Student: The target is a bacterial BPL/LPL catalytic domain-containing protein: MPEWRVIEEGPGDGISNMAVDRAILTACEAGEAPPTLRLYSWKRPTLTVGYAQDIDREIDIERCRVLGIQIVRRPTGGRALLHHHEVTYSFTAPVPHPHFPSSLLGAYRVIAQALLEGLEIIGVQEAALASAGKAEKIRNSSRSPSCLSSINHWEIEVQGAKLVGSAQRRTKKAFLQHGSILINCDRSLLNSLFKYEAADSRFKSMDILNNRVVTLSECLGREVGYREVLQALKQGFSRAFPGRWSQESLSSCELARSASDACSTGVISTS

The starting design is a 79-residue minibinder: SRAERLLRELEREFPGQFNAEAVRDLIRDQFPTEEDQEDQFDNVLELAQEYVQEMMEANGASPEQIQRLRDFFARMRQQ

Structure prediction before any mutation:
């Protein structure tokens, strides 16, 4: 019988949130943790940037500072994402694992199925994986520093609009996939955090955010609570990954690693 | 790099049938460094094949064209 771990955490600081995801990845690499679902949120609005994203070129750092928006680099690739009114998930597992696919696309597919199960439970029946043709159209229409302005393969959409954005990092012995399930989105605020090279790119990006991004409150036509989403996701994952689920806290090793990581990673020149 | 060779050979064998820049961007997004791309090349092949096949199907590719794509990737996996 497969064994799975779920960790529910309250709002975290952005530096700590990324340090914890990295610590669980390290624990899985070392054979010290089972496949782990972590569900969490953010103490304040936080802009995460992809592993290789050029912050100075793409992000309006001064505007982020003025608005109190933390900027944090994540271990996964892709474009910037504003974390605010959402449930964030991460799923981390050793590779290979006897009850989990070992390939990048295999992992995307089974995690997407778990997310779709959770979305169905909360009442979003039309959620589906994005197709290559739609992702290509969005990429070709404009380049944008925002993750929400582009739809990658294997992301979850409702009627062509992105609801869940995900990114994956793989090492030789483990992988981490994490992403955001949007409850609400301030599109104007998000769009204001980026630098645009072309004169009309800001308007194109805003148009994409208005038409190609959707939230749970919009899908359901009502206010949607964080706990409601969190519980639906737990149920979705337990349906997609049968076995023994244990609700736990971080191990002492994971705590120590995340604390050390946060200390070395989080100091920004403002101090 | 093997990822850059893959893209060149794909463009040569399937001209105009997919967006090479989009495939390159997807690879860089998932595997940010050349070392990652080399270490994870089986996953680079899987990602590239899935994306290109879906794009060709969306553009109306025949079953025969899709089979040629599968044969191409089978050869690449043997290298």
């Amino acid at each position: 019988m497969p064994e799975w771990r779920v960790i529910e955490e309250g709002p975290g600081d952005g530096i700590s949130n990324m340090a914890v995801d990295r610590a669980i990845l390290t624990a899985c690499e070392a054979g010290e943790a089972p496949p782990t679902l972590r569900l969490y949120s953010w103490k304040r609005p936080t802009l995460t940037v992809g592993y290789a994203q050029d912050i100075d070129r793409e992000i309006d750092i001064e505007r982020c500072r003025v608005l109190g928006i933390q900027i944090v680099r994540r271990p996964t690739g892709g474009r910037a994402l504003l974390h605010h009114h959402e449930v964030t998930y991460s799923f981390t597992a050793p590779v290979p694992h006897p009850h989990f696919p070992s390939s990048l696309l295999g992992a995307y597919r089974v995690i997407a199925q778990a997310l779709l199960e959770g979305l169905e439970i909360i009442g979003v029946q039309e959620a589906a994986l994005a197709s290559a043709g739609k992702a290509e159209k969005i990429r070709n229409s404009s380049r944008s520093p925002s993750c929400l302005s582009s739809i990658n393969h294997w992301e979850i959409e409702v009627q062509g609009a992105k609801l869940v954005g995900s990114a994956q990092r793989r090492t030789k012995k483990a992988f981490l996939q994490h992403g955001s399930i949007l409850i609400n989105c301030d599109r104007s605020l998000l769009n204001s955090l980026f630098k645009y090279e072309a004169a009309d790119s800001r308007f194109k990006s805003m148009d994409i955010l208005n038409n190609r991004v959707v939230t749970l409150s919009e899908c359901l036509g009502r206010e949607v609570g964080y706990r409601e989403v969190l519980q639906a996701l737990k149920q979705g994952f337990s349906r997609a990954f049968p076995g023994r689920w244990s609700q736990e806290s971080l191990s002492s090793c994971e705590l120590a690693r995340s604390a050390s990581d946060a200390c070395s990673t989080g100091v920004i020149s403002t101090s | 790099s093997r990822a850059e060779r893959l893209l060149r050979e794909l463009e040569r064998e399937f001209p105009g049938q997919f967006n090479a820049e989009a495939v390159r961007d997807l690879i860089r997004d998932q595997f940010p460094t050349e070392e990652d791309q080399e270490d994870q090349f089986d996953n680079v092949l899987e990602l590239a094949q899935e994306y290109v096949q879906e794009m060709m199907e969306a553009n109306g590719a025949s079953p025969e064209q899709i089979q040629r794509l599968r044969d191409f990737f089978a050869r690449m996996r043997q290298q």

How does it sit?

Tutor: Every structure and outcome here is a computed prediction, not a measurement. The binder's third helix lays Glu46, Leu47 and Glu50 against target Leu105 and Trp154, while its Asp36 and Glu50 form salt bridges with target Arg169 and Arg109, respectively. The second helix and following loop reach target Gly78, Leu104 and Tyr51.

Student: What happens with p.Gln40Tyr + p.Leu47Tyr + p.Glu54Phe?

Tutor: Predicted affinity is far lower. The original residues hydrogen-bond to the backbone of target Thr171 and Ala132 and touch Trp154. Three aromatic replacements may crowd the interface, but the mutant cannot be placed reliably, so its contacts are unknown.

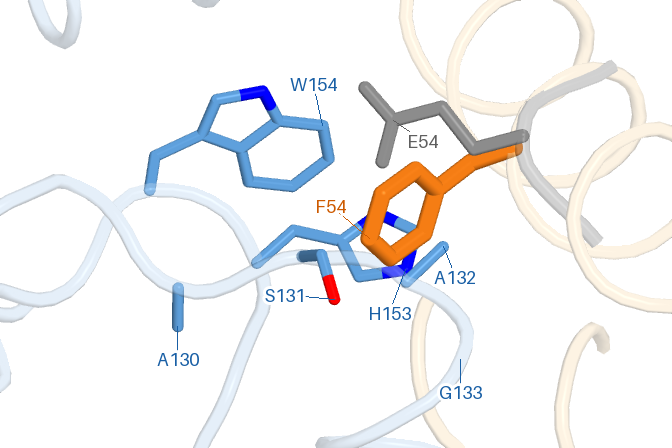
The p.Glu54Phe mutation, overlaid on the starting pose near target Ala132 and Trp154, with the old side chain gray, the new one orange and target residues blue. Only one of the repeated predictions is pictured each time, with dashes for its possible hydrogen bonds; the text follows the consensus of the predictions, so the two can differ.

Student: And p.Phe18Tyr + p.Glu34Pro + p.Tyr51Phe + p.Met55Gln?

Tutor: Predicted affinity is higher, making this the current lead. Binder positions 18 and 34 make no lasting target contact before or after. Without its hydroxyl, binder residue 51 keeps target Ala132 but loses His153, and residue 55 leaves target Glu136. These contacts do not explain the gain.

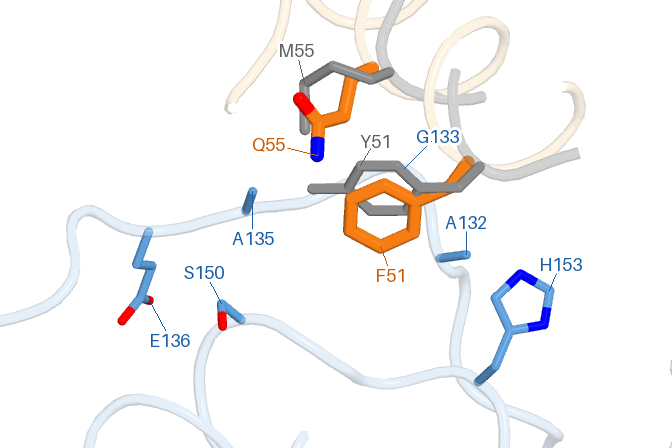
The p.Tyr51Phe + p.Met55Gln mutations near target Ala132, Glu136 and His153.

Student: What does p.Pro32Val do?

Tutor: It leaves predicted affinity about the same and is not kept. Both small nonpolar side chains rest against target Tyr51, which may make them interchangeable in this background.

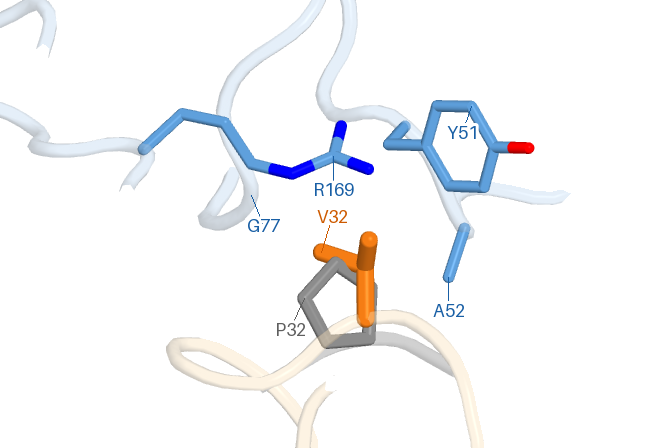
The p.Pro32Val mutation beside target Tyr51 and Arg169.

Student: How about p.Asn19Gln + p.Glu21Arg + p.Glu46Asp + p.Leu47Ala?

Tutor: This mutant has lower predicted affinity. On the binder, Asp46 loses target Ser103 and Leu105, and Ala47 loses target Trp154, plausibly because both are too short. Binder Gln19 holds no contact, Arg21 only grazes the target, and the pose moves.

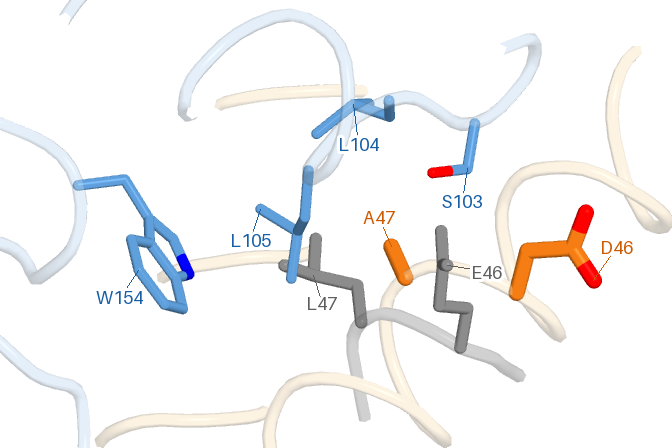
The p.Glu46Asp + p.Leu47Ala mutations with target Ser103, Leu105 and Trp154.

Student: And p.Ala22Thr + p.Glu46Met + p.Leu47Phe + p.Glu54Thr?

Tutor: Predicted affinity is much lower. Binder Met46 cannot keep the hydrogen bond to target Ser103, and binder Phe47 leaves target Trp154 for Leu104 and Leu105. The new threonines at 22 and 54 reach target His153 and Arg109, but the bond to target Ala132 goes. The pose shifts, and no single mutation can be blamed.

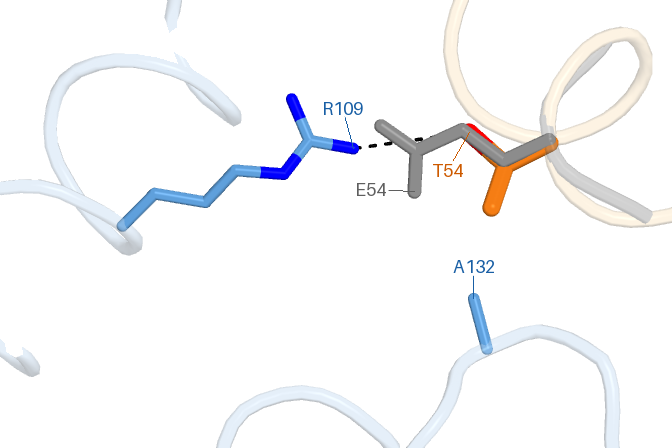
The p.Glu54Thr mutation near target Arg109 and Ala132, with the old binder overlaid on the new pose.

Student: What about p.Asp29Tyr + p.Thr33Val + p.Glu50Trp?

Tutor: Again, predicted affinity is far lower. Binder Trp50 makes nonpolar contacts but gives up the salt bridge to target Arg109. Binder Tyr29 reaches target Ala52, while binder Val33 loses target Tyr51. The shifted pose also lacks the bridge to target Arg169, so lost charge pairing may contribute.

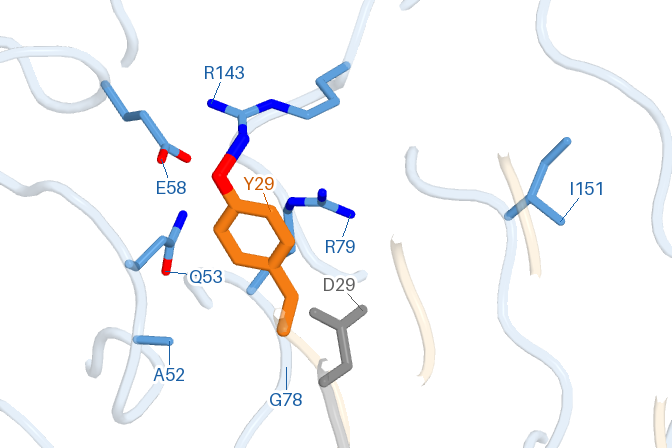
The p.Asp29Tyr mutation near target Ala52, Gly78 and Arg79.

Student: What comes of p.Gln30Ser?

Tutor: Higher predicted affinity, and it becomes the current lead. Glutamine touches target Leu104 and bonds to the Gln168 backbone, whereas serine only brushes both. However, the binder resettles, bringing its Leu26, Glu50 and Phe51 onto target Trp154. The smaller side chain probably permits better packing around that broad ring.

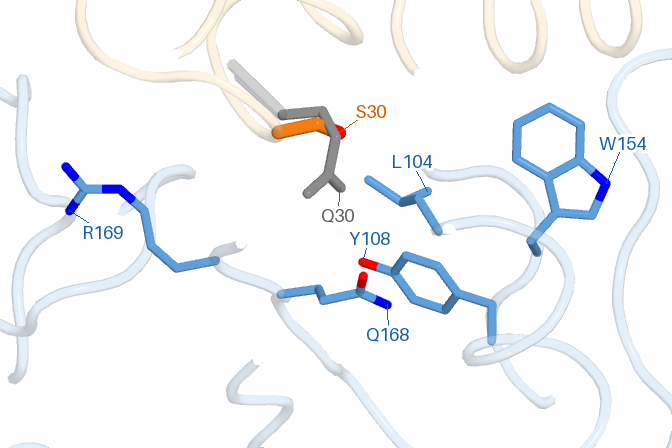
The p.Gln30Ser mutation with target Leu104, Trp154 and Gln168.

Student: And p.Asp29Glu + p.Asp39Glu + p.Glu54Tyr?

Tutor: Predicted affinity comes out lower. The binder's longer Glu29 adds hydrogen bonds to target Tyr108 and Gln168, but its Glu39 loosens from target Lys172. Binder Tyr54 still touches target Ala132 and Trp154, yet bonds to neither. The pose changes, breaking bonds to the target backbone at Leu104 and Thr171. The losses apparently outweigh the gains.

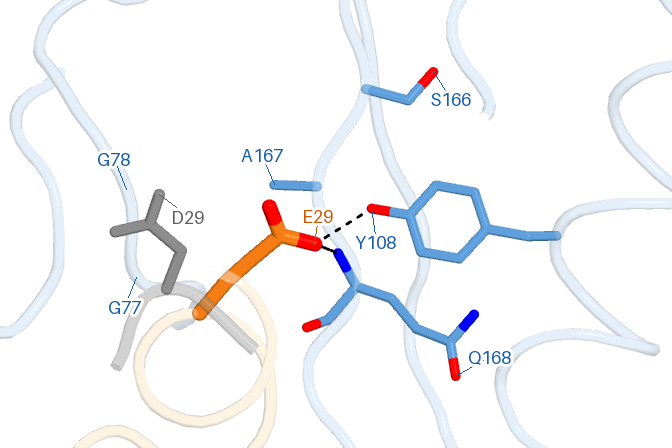
The p.Asp29Glu mutation near target Gly77, Tyr108 and Gln168.

Student: How does p.Gln40Asn fare?

Tutor: Its predicted affinity is lower. The shorter amide bonds to the backbone of target Arg170 instead of Thr171. Farther along the helix, binder Glu50 and Phe51 lose target Trp154, suggesting that in this background the switch disturbs distant packing.

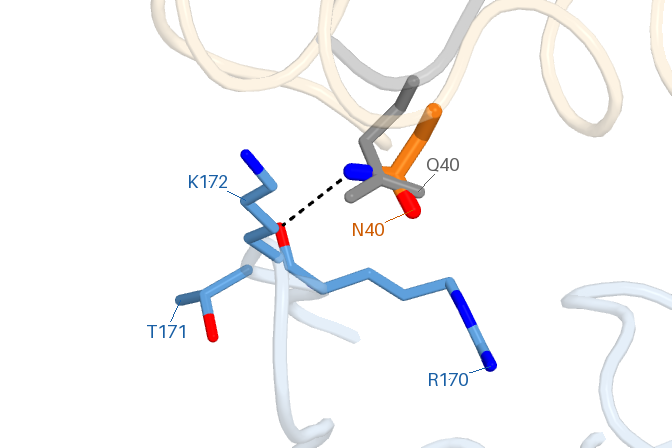
The p.Gln40Asn mutation beside target Arg170 and Thr171.

Student: What about p.Asn19Thr + p.Ser30Thr + p.Glu50Leu?

Tutor: This gives much lower predicted affinity. Binder Leu50 retains target Leu105 and Trp154 but cannot pair with Arg109. Binder Thr19 loses target Ile138, while position 30 stays marginal. As with tryptophan at 50, the missing charge is a plausible cause, though neither mutant isolates it.

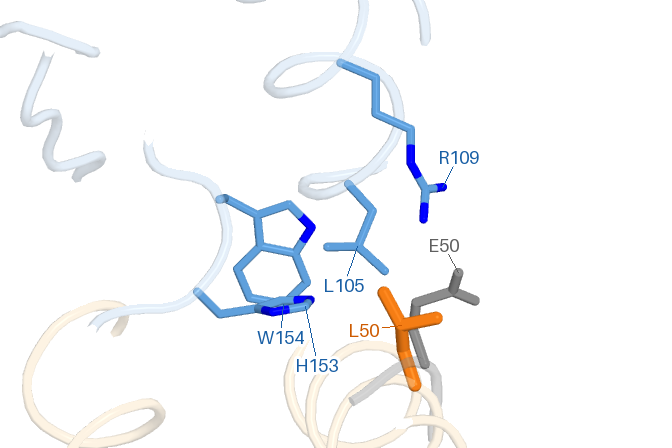
The p.Glu50Leu mutation among target Leu105, Arg109 and Trp154.

Student: And p.Asp29Ser + p.Phe31Ile + p.Asp39Gln?

Tutor: Predicted affinity is far lower. Binder residue 29 moves its backbone bond from target Gly77 to Gly78, while residues 31 and 39 keep target Leu104 and Lys172. Binder Phe51 loses target Trp154. Removing two negative charges and an aromatic ring may matter, but these modest contact changes hardly explain so large a drop.

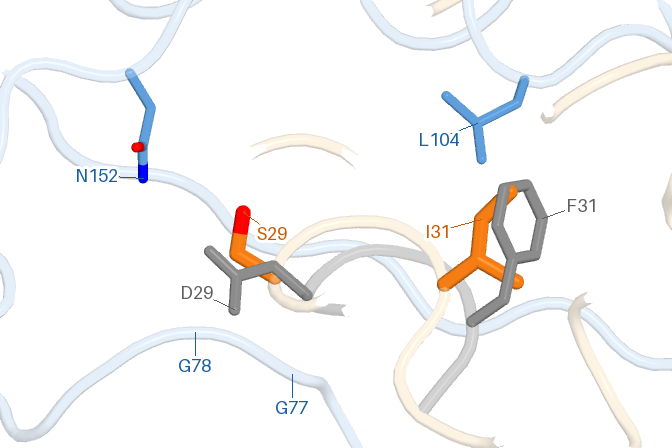
The p.Asp29Ser + p.Phe31Ile mutations near target Gly77, Gly78 and Leu104.

Student: What happens with p.Pro32Val + p.Asp36Glu + p.Gln40Asn?

Tutor: Predicted affinity is higher, so all three enter the current lead. Binder Val32 keeps target Tyr51 and Arg169. The longer Glu36 retains its bridge to target Arg169 and also reaches Thr171, whose backbone bonds to binder Asn40. Binder Ser30 gains a backbone bond with target Arg170. Alone, the valine is neutral in an earlier lead and the asparagine unfavorable, so either Glu36 compensates or the mutations cooperate.

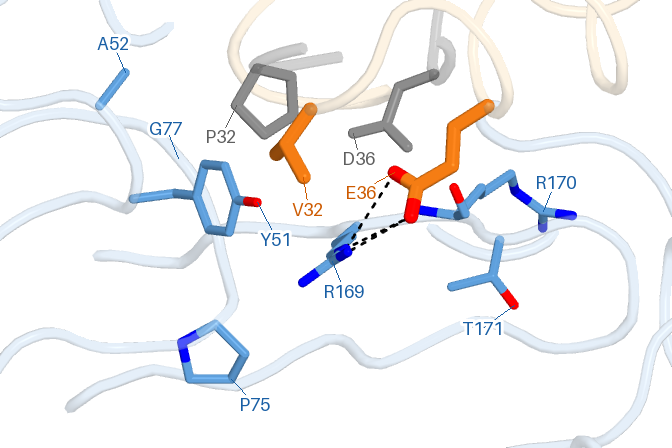
The p.Pro32Val + p.Asp36Glu mutations with target Tyr51, Arg169 and Thr171.

Student: What does p.Glu46Gln do?

Tutor: Predicted affinity hardly changes, and glutamate stays. The hydrogen bond to target Ser103 and the packing against Leu105 fade to glancing contacts, suggesting that neither that bond nor the charge is essential.

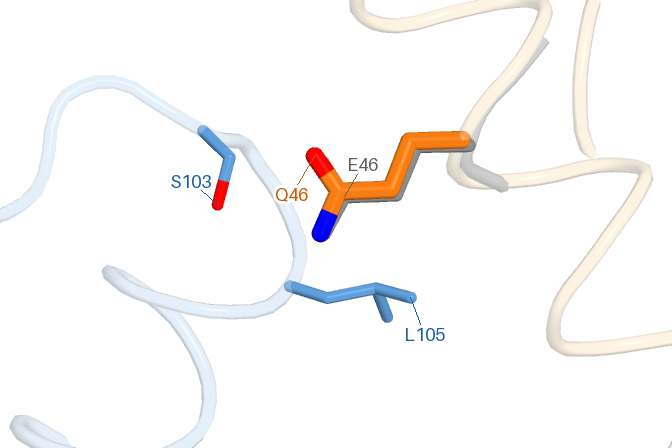
The p.Glu46Gln mutation beside target Ser103 and Leu105.

Student: And p.Asn19Pro + p.Ala22Glu + p.Phe51Tyr + p.Glu54Ser?

Tutor: Predicted affinity is similar, so the current lead stands. Binder Tyr51 and Ser54 leave target Trp154 and touch Gly133, with serine preserving the bond to the target's Ala132 backbone. Binder Pro19 loses target Ile138, and binder Glu22 skims target Arg139. A new salt bridge from binder Asp25 to target Arg143 may offset the losses.

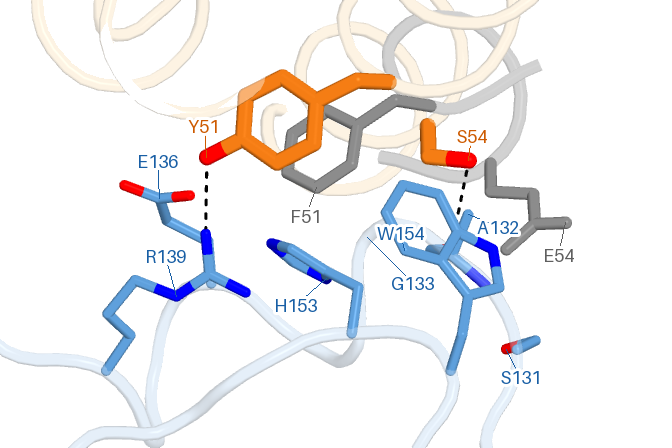
The p.Phe51Tyr + p.Glu54Ser mutations near target Ala132, Gly133 and Trp154.

Student: How about p.Val32Pro?

Tutor: Predicted affinity is much lower. Proline touches target Tyr51 and Arg169 just as valine does, but binder Glu36 loses target Thr171. Since the two residues perform alike in an earlier background, proline's rigid ring may be costly only in the arrangement that comes with binder Ser30, Glu36 and Asn40.

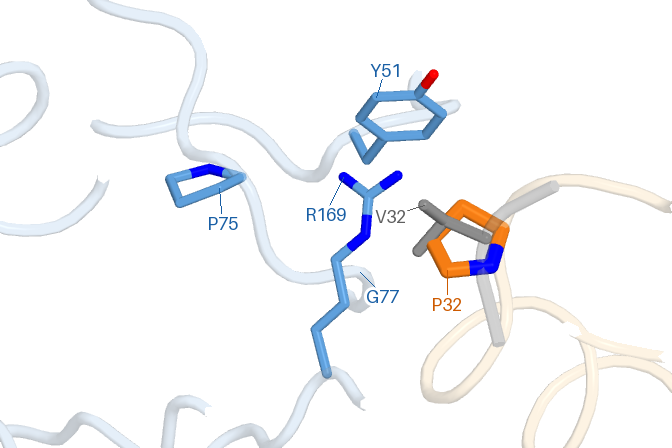
The p.Val32Pro mutation beside target Tyr51 and Arg169.

Student: Which design is best overall?

Tutor: The current lead, with far higher predicted affinity than the start. It carries p.Phe18Tyr + p.Gln30Ser + p.Pro32Val + p.Glu34Pro + p.Asp36Glu + p.Gln40Asn + p.Tyr51Phe + p.Met55Gln, and its interface is modelled with confidence.

Its sequence is: SRAERLLRELEREFPGQYNAEAVRDLIRDSFVTPEEQEDNFDNVLELAQEFVQEQMEANGASPEQIQRLRDFFARMRQQ

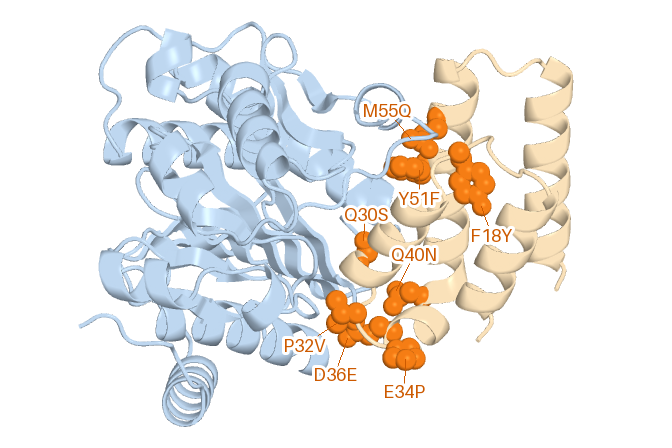
The final complex, with the target pale blue, the binder pale orange and side chains that differ from the start as orange spheres.

Student: So what does this target want from a binder?

Tutor: The predictions favor nonpolar side chains at binder positions 26, 31, 47 and 51, covering target Leu104, Leu105 and Trp154, with glutamates at 36 and 50 facing target Arg169 and Arg109. They favor a small serine at 30, valine at 32 alongside Glu36 and Asn40, and polar residues at 29, 40, 43 and 54 that bond to the target backbone. Binder position 46 tolerates a neutral amide.

They disfavor proline at 32 in the final arrangement, and asparagine at 40 introduced alone. Less certainly, because the evidence comes from combined mutations, they argue against removing the charge at 50, shrinking 47 to alanine, or placing aromatic rings at 29, 47 or 54.